# Nanobody mutations against a DUF4242 protein

The target is a bacterial protein containing a DUF4242 domain. Its site combines a strand, helical surfaces and neighbouring loops.

Target sequence: MKTIQIILVLIVFTMHYTQAQQKNQSAIKNNDSMKTYVIERIIPGAGNLTPEQLKAISQTSCTVLKEMGPRISWQHSYVTGDKVYCVYKAENKETIDEHAKKGGFPANSVNEVATIISPVTAEQ

Starting nanobody: EVQLVESGGGLVQPGRSLTLSCAASGFTVSINNMGWYRQAPGKQRELVAAIGGDDAQYADSVKGRFTISRDNAKNSIYLQMNSLRPEDTALYYCAAFLFKGMGTYWGQGTQVTVSS

Co-folded model of the target and the binder:
């Protein structure tokens, strides 16, 4: 009686483990298909944009992103005096260019990120 | 159709003044961000001055010498350039960022040459 119960519990446990592994592999594959881009956008007076103007620009971007679906993802942007540096994940450069065209945003350069370094990198 | 037409460039001696004009059509200058950029040979295009609403920005190299202004009646912006230096020699571009339609638009440029 104890041996049969232990075997049944092990079978159920291994079946749950393999399902979790398959779900993790699918999530990993989706992340591996996305590349990170830094986009430079020249916008006169960007550093003087009001919170309401920044909200409107952000809403326009999000509307286009919703239309384009999961093949593009906005991470964040750095707004400087006359330039905005946007960080996106996308399938390819053409997807970044499509978003810019649909939203009416300048894309003066689009650079694929090769790697990211930080203070942690100095300790590895 | 959005158009920006610069004028007023020319050859001037160091220490003199020049006024650039940018006439806009297809949009209203008063409700959009506008700016002046310049590009010297072999260099990247750089901001000179920008105006949005009542606020103006200037590059450090031109602060105190250059003034950007807007004339809503003429649908134009201007760049008053005083105390010109040889390093101000460049092709000067008018630029606009349109909140409706979202985009940055450029004129064809006007040449400013500061030489003895």

None of these binders has been made or assayed, so all structures and binding effects are predictions. Numbering is sequential along each chain. Each design is compared with the parent sequence, meaning the best one so far.

## The CDR loops and the target's helical face

Design 1 combines F99L and G101S in CDR3. Phe99 rests against target Leu49 and Gln53, while Gly101 grazes target Gly104. Is the pair enhancing, neutral or detrimental for affinity?

Prediction: Strongly enhancing, and this becomes the parent sequence. Leu99 meets target Gln53 and Ile57, Ser101 brushes target Gly103 and Gly104, and a backbone hydrogen bond between binder Gly103 and target Gly104 disappears. These contacts neither explain the gain nor show which mutation supplies it.

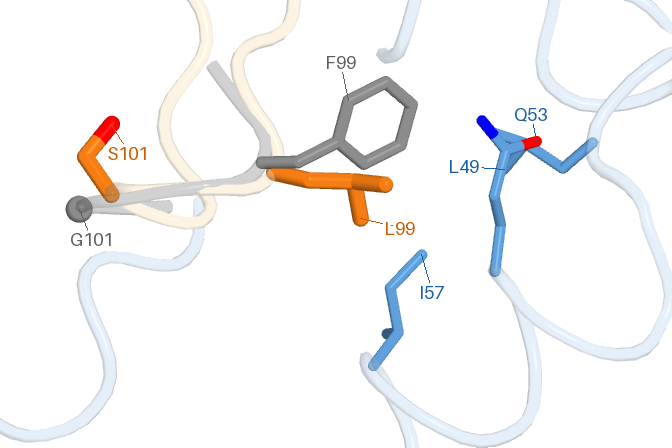
F99L and G101S near target Leu49, Gln53 and Ile57, with old side chains gray, new ones orange and target residues blue. The close-ups each come from a single predicted structure, whose polar contacts are dashed; the text follows the consensus of the predictions, so the two can differ.

Design 2 introduces G52A in CDR2, where glycine only skims target Asn48. How does its affinity compare?

Prediction: Roughly unchanged, so the parent sequence stays. Ala52 settles against Asn48, but binder Gln57 loses its hydrogen bond and packing with target Gly81, perhaps cancelling any benefit.

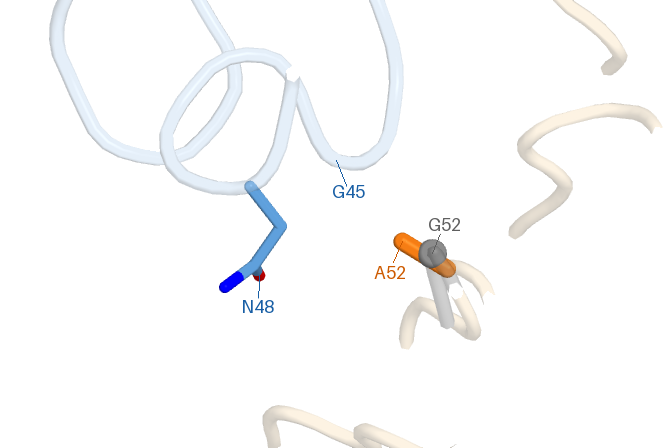
G52A beside target Gly45 and Asn48.

Design 3 pairs L99F with M102L. Leu99 contacts target Gln53 and Ile57, and Met102 lies across target Ala56, Ile57, Thr60 and Phe105. Is this a downgrade?

Prediction: Yes, a downgrade. Phe99 trades Ile57 for target Leu49, and Leu102 misses Ala56. Packing also shifts around binder Asn33, Asp55 and Gln57, and this design alone cannot separate the two mutations.

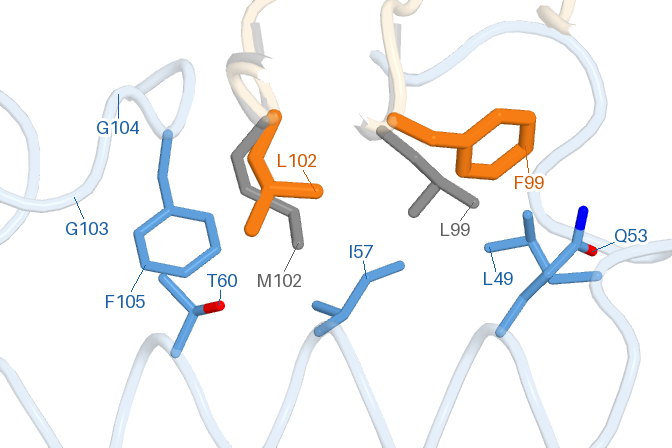
L99F and M102L among target Leu49, Gln53, Ile57, Thr60 and Phe105.

Design 4 joins G52A, beside target Asn48, with M102G, which removes the side chain lying on target Ala56, Ile57, Thr60 and Phe105. How would you classify the effect?

Prediction: Strongly detrimental. No reliable binding arrangement emerges. Since G52A alone is about neutral, the likely cause is lost methionine packing, possibly with a more flexible CDR3.

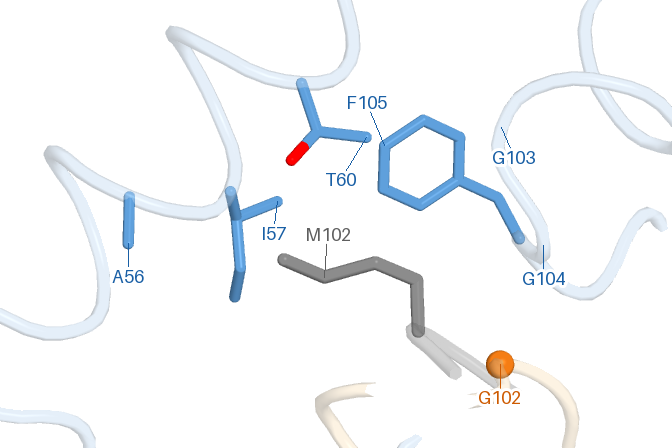
M102G facing target Ala56, Ile57, Thr60 and Phe105.

## Around the target's Pro44 loop

Design 5 carries A95I at the base of CDR3, where alanine lightly touches target Pro44. Is its affinity higher, lower or comparable?

Prediction: Much lower. The nanobody cannot be placed with confidence. There may be too little room here for a bulky, branched side chain.

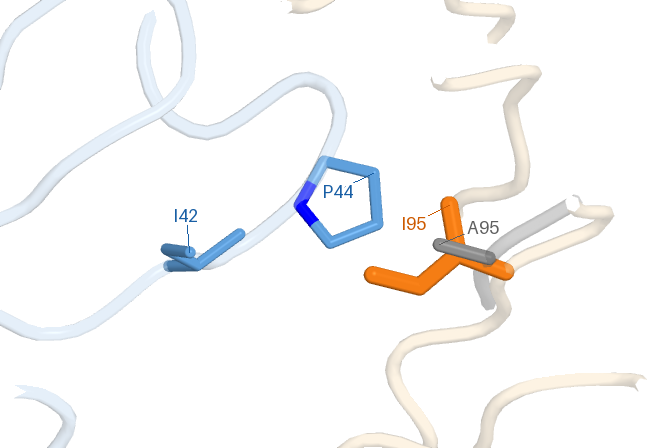
A95I near target Ile42 and Pro44.

Design 6 makes N33Y in CDR1. Asn33 hydrogen-bonds to the backbone of target Pro44 and Gly45 and sits against Gly45. Should this count as a downgrade?

Prediction: Yes, a large one, with no dependable model of the complex. Tyrosine probably cannot reproduce the small amide's hydrogen bonds so close to the target backbone.

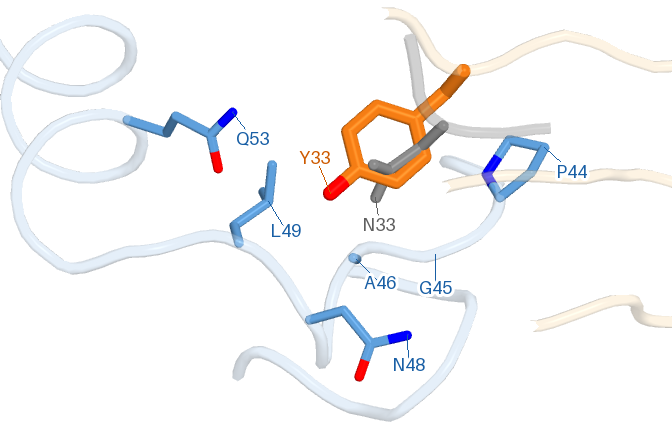
N33Y beside target Pro44, Gly45, Ala46 and Asn48.

## CDR3 along the helix and strand

Design 7 combines L99A and S101P. Leu99 leans on target Gln53 and Ile57, while Ser101 skims target Gly103 and Gly104. Is the effect enhancing, neutral or detrimental?

Prediction: Strongly detrimental. The binding geometry becomes uncertain. Alanine offers less nonpolar surface and proline restricts the backbone, so either or both could be responsible.

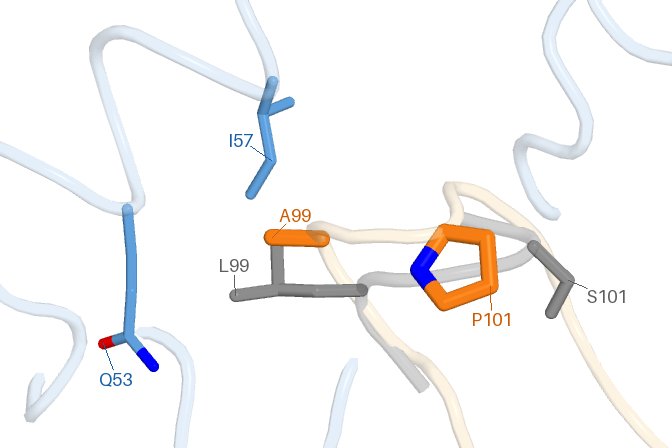
L99A and S101P with target Gln53 and Ile57.

Design 8 differs from the parent sequence only by L99T, replacing the leucine against target Gln53 and Ile57. How does affinity compare?

Prediction: Lower. Thr99 keeps Gln53 but loses Ile57, suggesting that a short, polar side chain covers this surface less well.

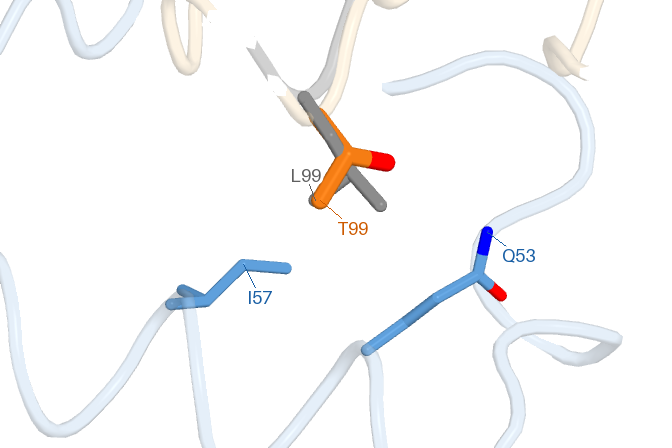
L99T against target Gln53 and Ile57.

Design 9 introduces T104L. Binder Thr104 hydrogen-bonds to the backbone of target Ile42 and rests on target Pro106. Is this a step down?

Prediction: Yes, a step down. Leu104 touches target Ile42, Pro44 and Pro106, but its side chain cannot hydrogen-bond, and binder Gln57 also loses its bond to target Gly81. Extra packing apparently fails to repay these losses.

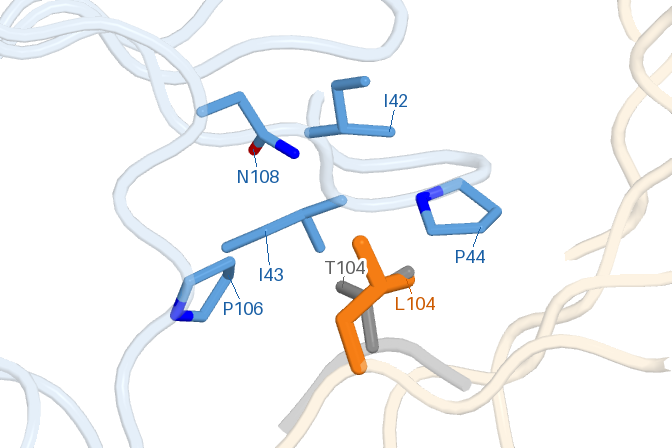
T104L among target Ile42, Pro44 and Pro106.

## CDR2 and CDR3 across the site

Design 10 pairs Q57Y with S101L. Binder Gln57 lies against target Gly81 and hydrogen-bonds to its backbone, while Ser101 grazes target Gly103 and Gly104. How would you classify this pair?

Prediction: Strongly detrimental. No trustworthy placement results. Losing the glutamine's bond or crowding either position could explain it, but neither mutation is examined alone.

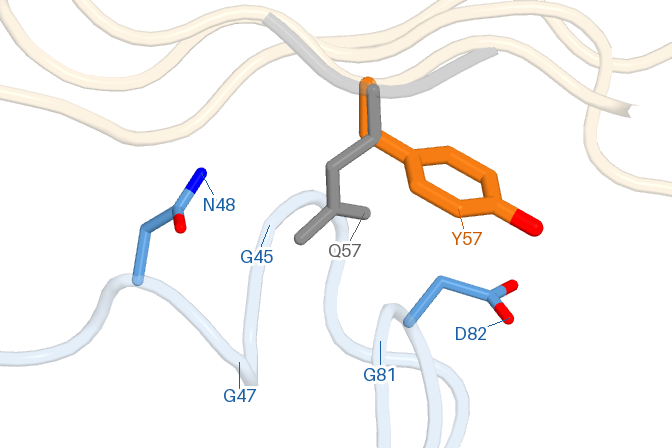
Q57Y, laid onto the parent sequence's pose, near target Gly81 and Asp82.

Design 11 combines D55K and M102L. Asp55 in CDR2 just reaches target Asn48, and Met102 spans target Ala56, Ile57, Thr60 and Phe105. What happens to affinity?

Prediction: It falls. Lys55 lies against Asn48, but Leu102 misses Ala56 and binder Leu99 loses Ile57. Poorer coverage of the helix is a plausible cause.

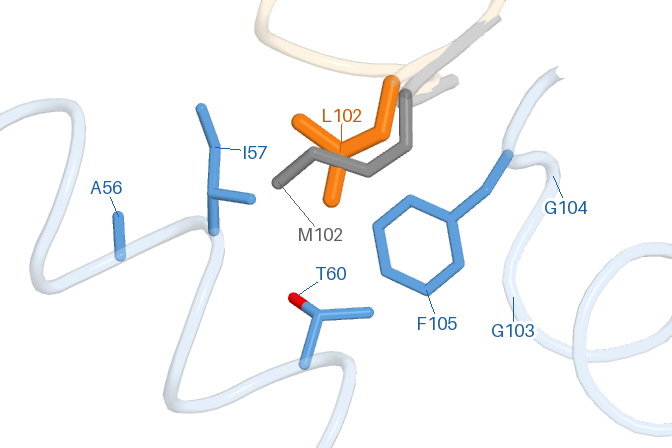
M102L near target Ala56, Ile57, Thr60 and Phe105.

Design 12 makes T104Y, replacing the threonine that bonds to target Ile42 and touches target Pro106. Is it a downgrade?

Prediction: Yes, a severe one, leaving the complex poorly defined. Tyrosine has a hydroxyl too, but probably holds it too far out to make threonine's bond.

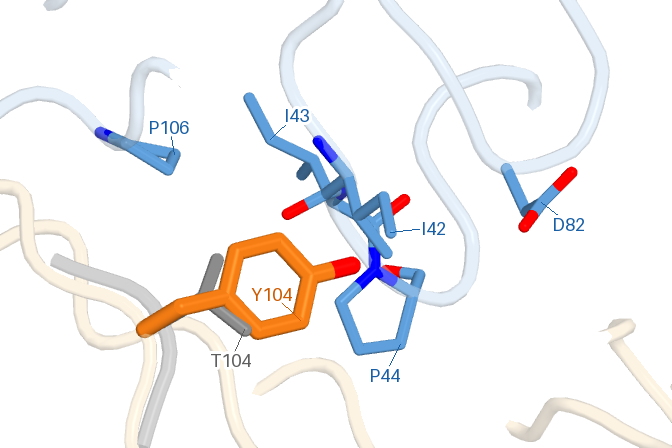
T104Y, laid onto the parent sequence's pose, near target Ile42, Pro44 and Pro106.

Design 13 isolates M102L, changing the methionine on target Ala56, Ile57, Thr60 and Phe105. Is it enhancing, neutral or detrimental?

Prediction: Strongly detrimental. Leu102 keeps these contacts except Ala56. The branched leucine probably cannot follow the surface as the longer, flexible methionine does, which may also account for designs 3 and 11.

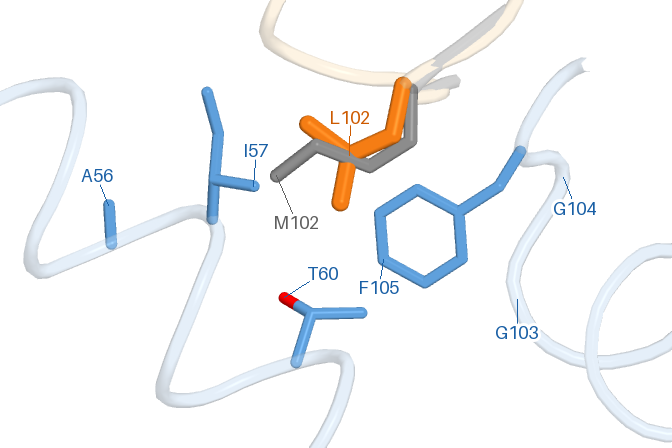
M102L against target Ala56, Ile57, Thr60 and Phe105.

Design 14 carries only D55K, at the aspartate that brushes target Asn48. How does its affinity compare?

Prediction: Higher, and D55K joins the parent sequence. Lys55 makes fuller contact with Asn48, plausibly through its longer side chain. The contacts show no salt bridge that would credit the charge reversal.

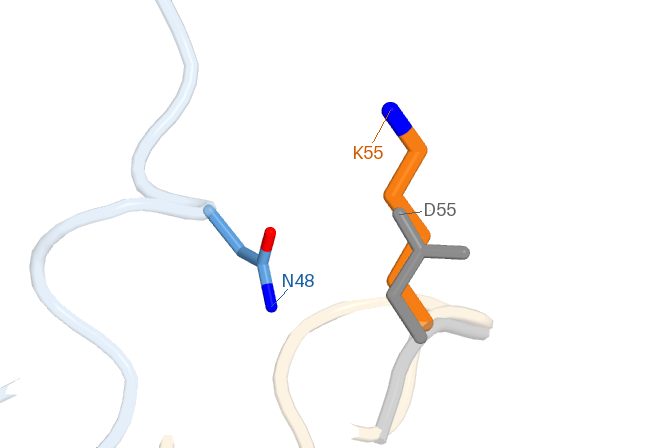
D55K beside target Asn48.

## CDR3 around target Ile57

Design 15 adds L99F to this parent sequence, in which Leu99 touches target Gln53 and Ile57. Should it be considered a downgrade?

Prediction: No, an upgrade, and it is carried forward. Phe99 meets target Leu49 and Gln53, although binder Asn33 loses its packing against target Gly45. The ring may cover this patch better. This points to G101S as the helpful part of design 1, though the backgrounds differ.

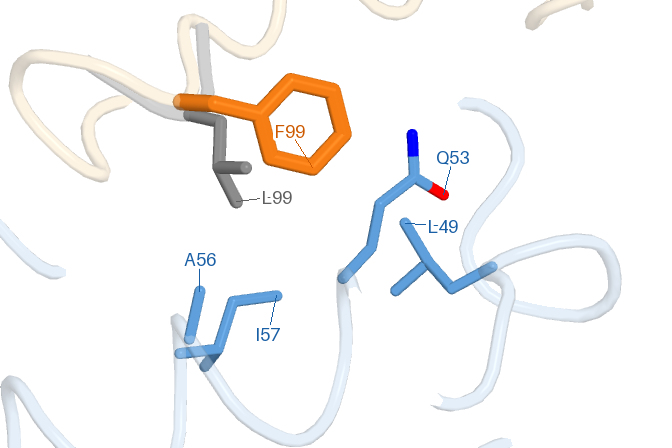
L99F among target Leu49, Gln53, Ala56 and Ile57.

Design 16 introduces F97L, where phenylalanine nestles against target Ile43 and Ile57. How would you classify its effect?

Prediction: Strongly detrimental. The nanobody has no convincing position on the target. Leucine is nonpolar too, but may be too small to bridge the isoleucines.

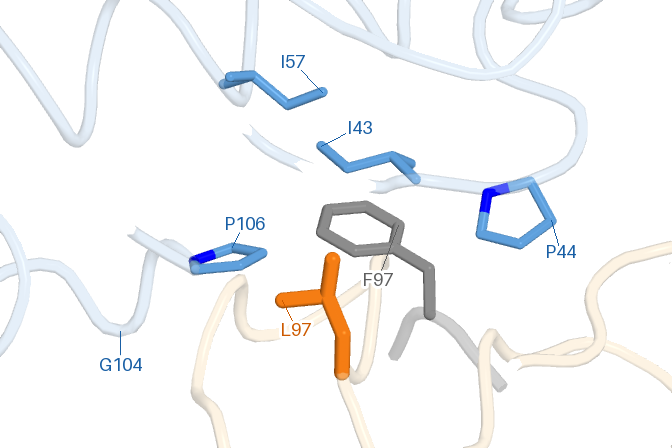
F97L near target Ile43, Pro44 and Ile57.

Design 17 makes M102V, again replacing the methionine across target Ala56, Ile57, Thr60 and Phe105. Is affinity higher, lower or comparable?

Prediction: Much lower. Val102 retains only Phe105. As with glycine and leucine, insufficient reach is the likely problem.

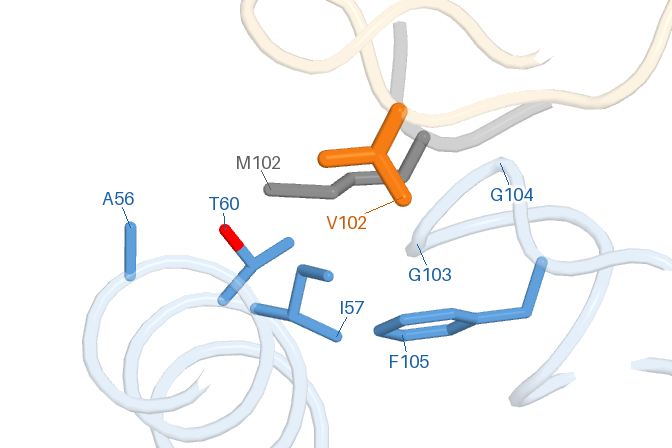
M102V facing target Ala56, Ile57, Thr60 and Phe105.

## The whole interface

Design 15 is the best overall and is predicted to bind far better than the starting nanobody, from which it differs by D55K and G101S. Its interface is confidently modelled and includes the backbone hydrogen bond between binder Gly103 and target Gly104.

Final sequence: EVQLVESGGGLVQPGRSLTLSCAASGFTVSINNMGWYRQAPGKQRELVAAIGGDKAQYADSVKGRFTISRDNAKNSIYLQMNSLRPEDTALYYCAAFLFKSMGTYWGQGTQVTVSS

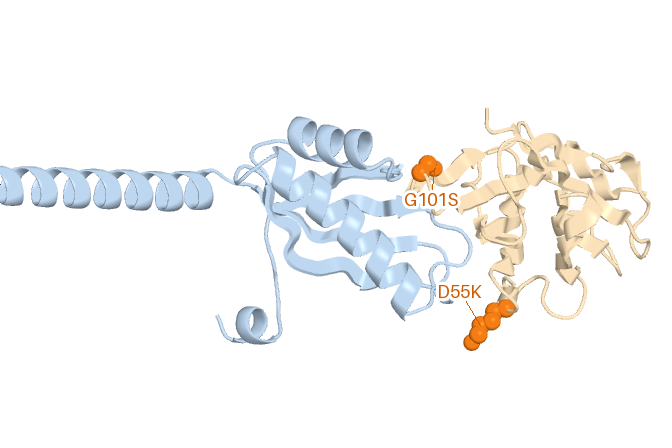
The final complex, with the target pale blue, the binder pale orange and side chains that differ from the start as orange spheres.

The predictions favor large nonpolar side chains in CDR3: Phe97 bridging target Ile43 and Ile57, Phe99 (or, less favorably, leucine) beside target Gln53, and a long, flexible Met102 reaching from target Ala56 to Phe105. Exposed target backbone appears to suit compact polar partners, with binder Asn33 bonding to Pro44 and Gly45, and binder Thr104 to Ile42.

They also favor Lys55 against target Asn48 and, less directly, Ser101. Binder Gln57 bonds to target Gly81, while framework Tyr37, Leu47 and Trp106 together cover target Ile42, Pro44 and Asp82, though no design isolates their contributions.

The predictions argue against adding bulk at binder positions 33, 95 and 104, shortening the side chains at 97, 99 and 102, and trading hydrogen bonds to the target backbone for extra packing.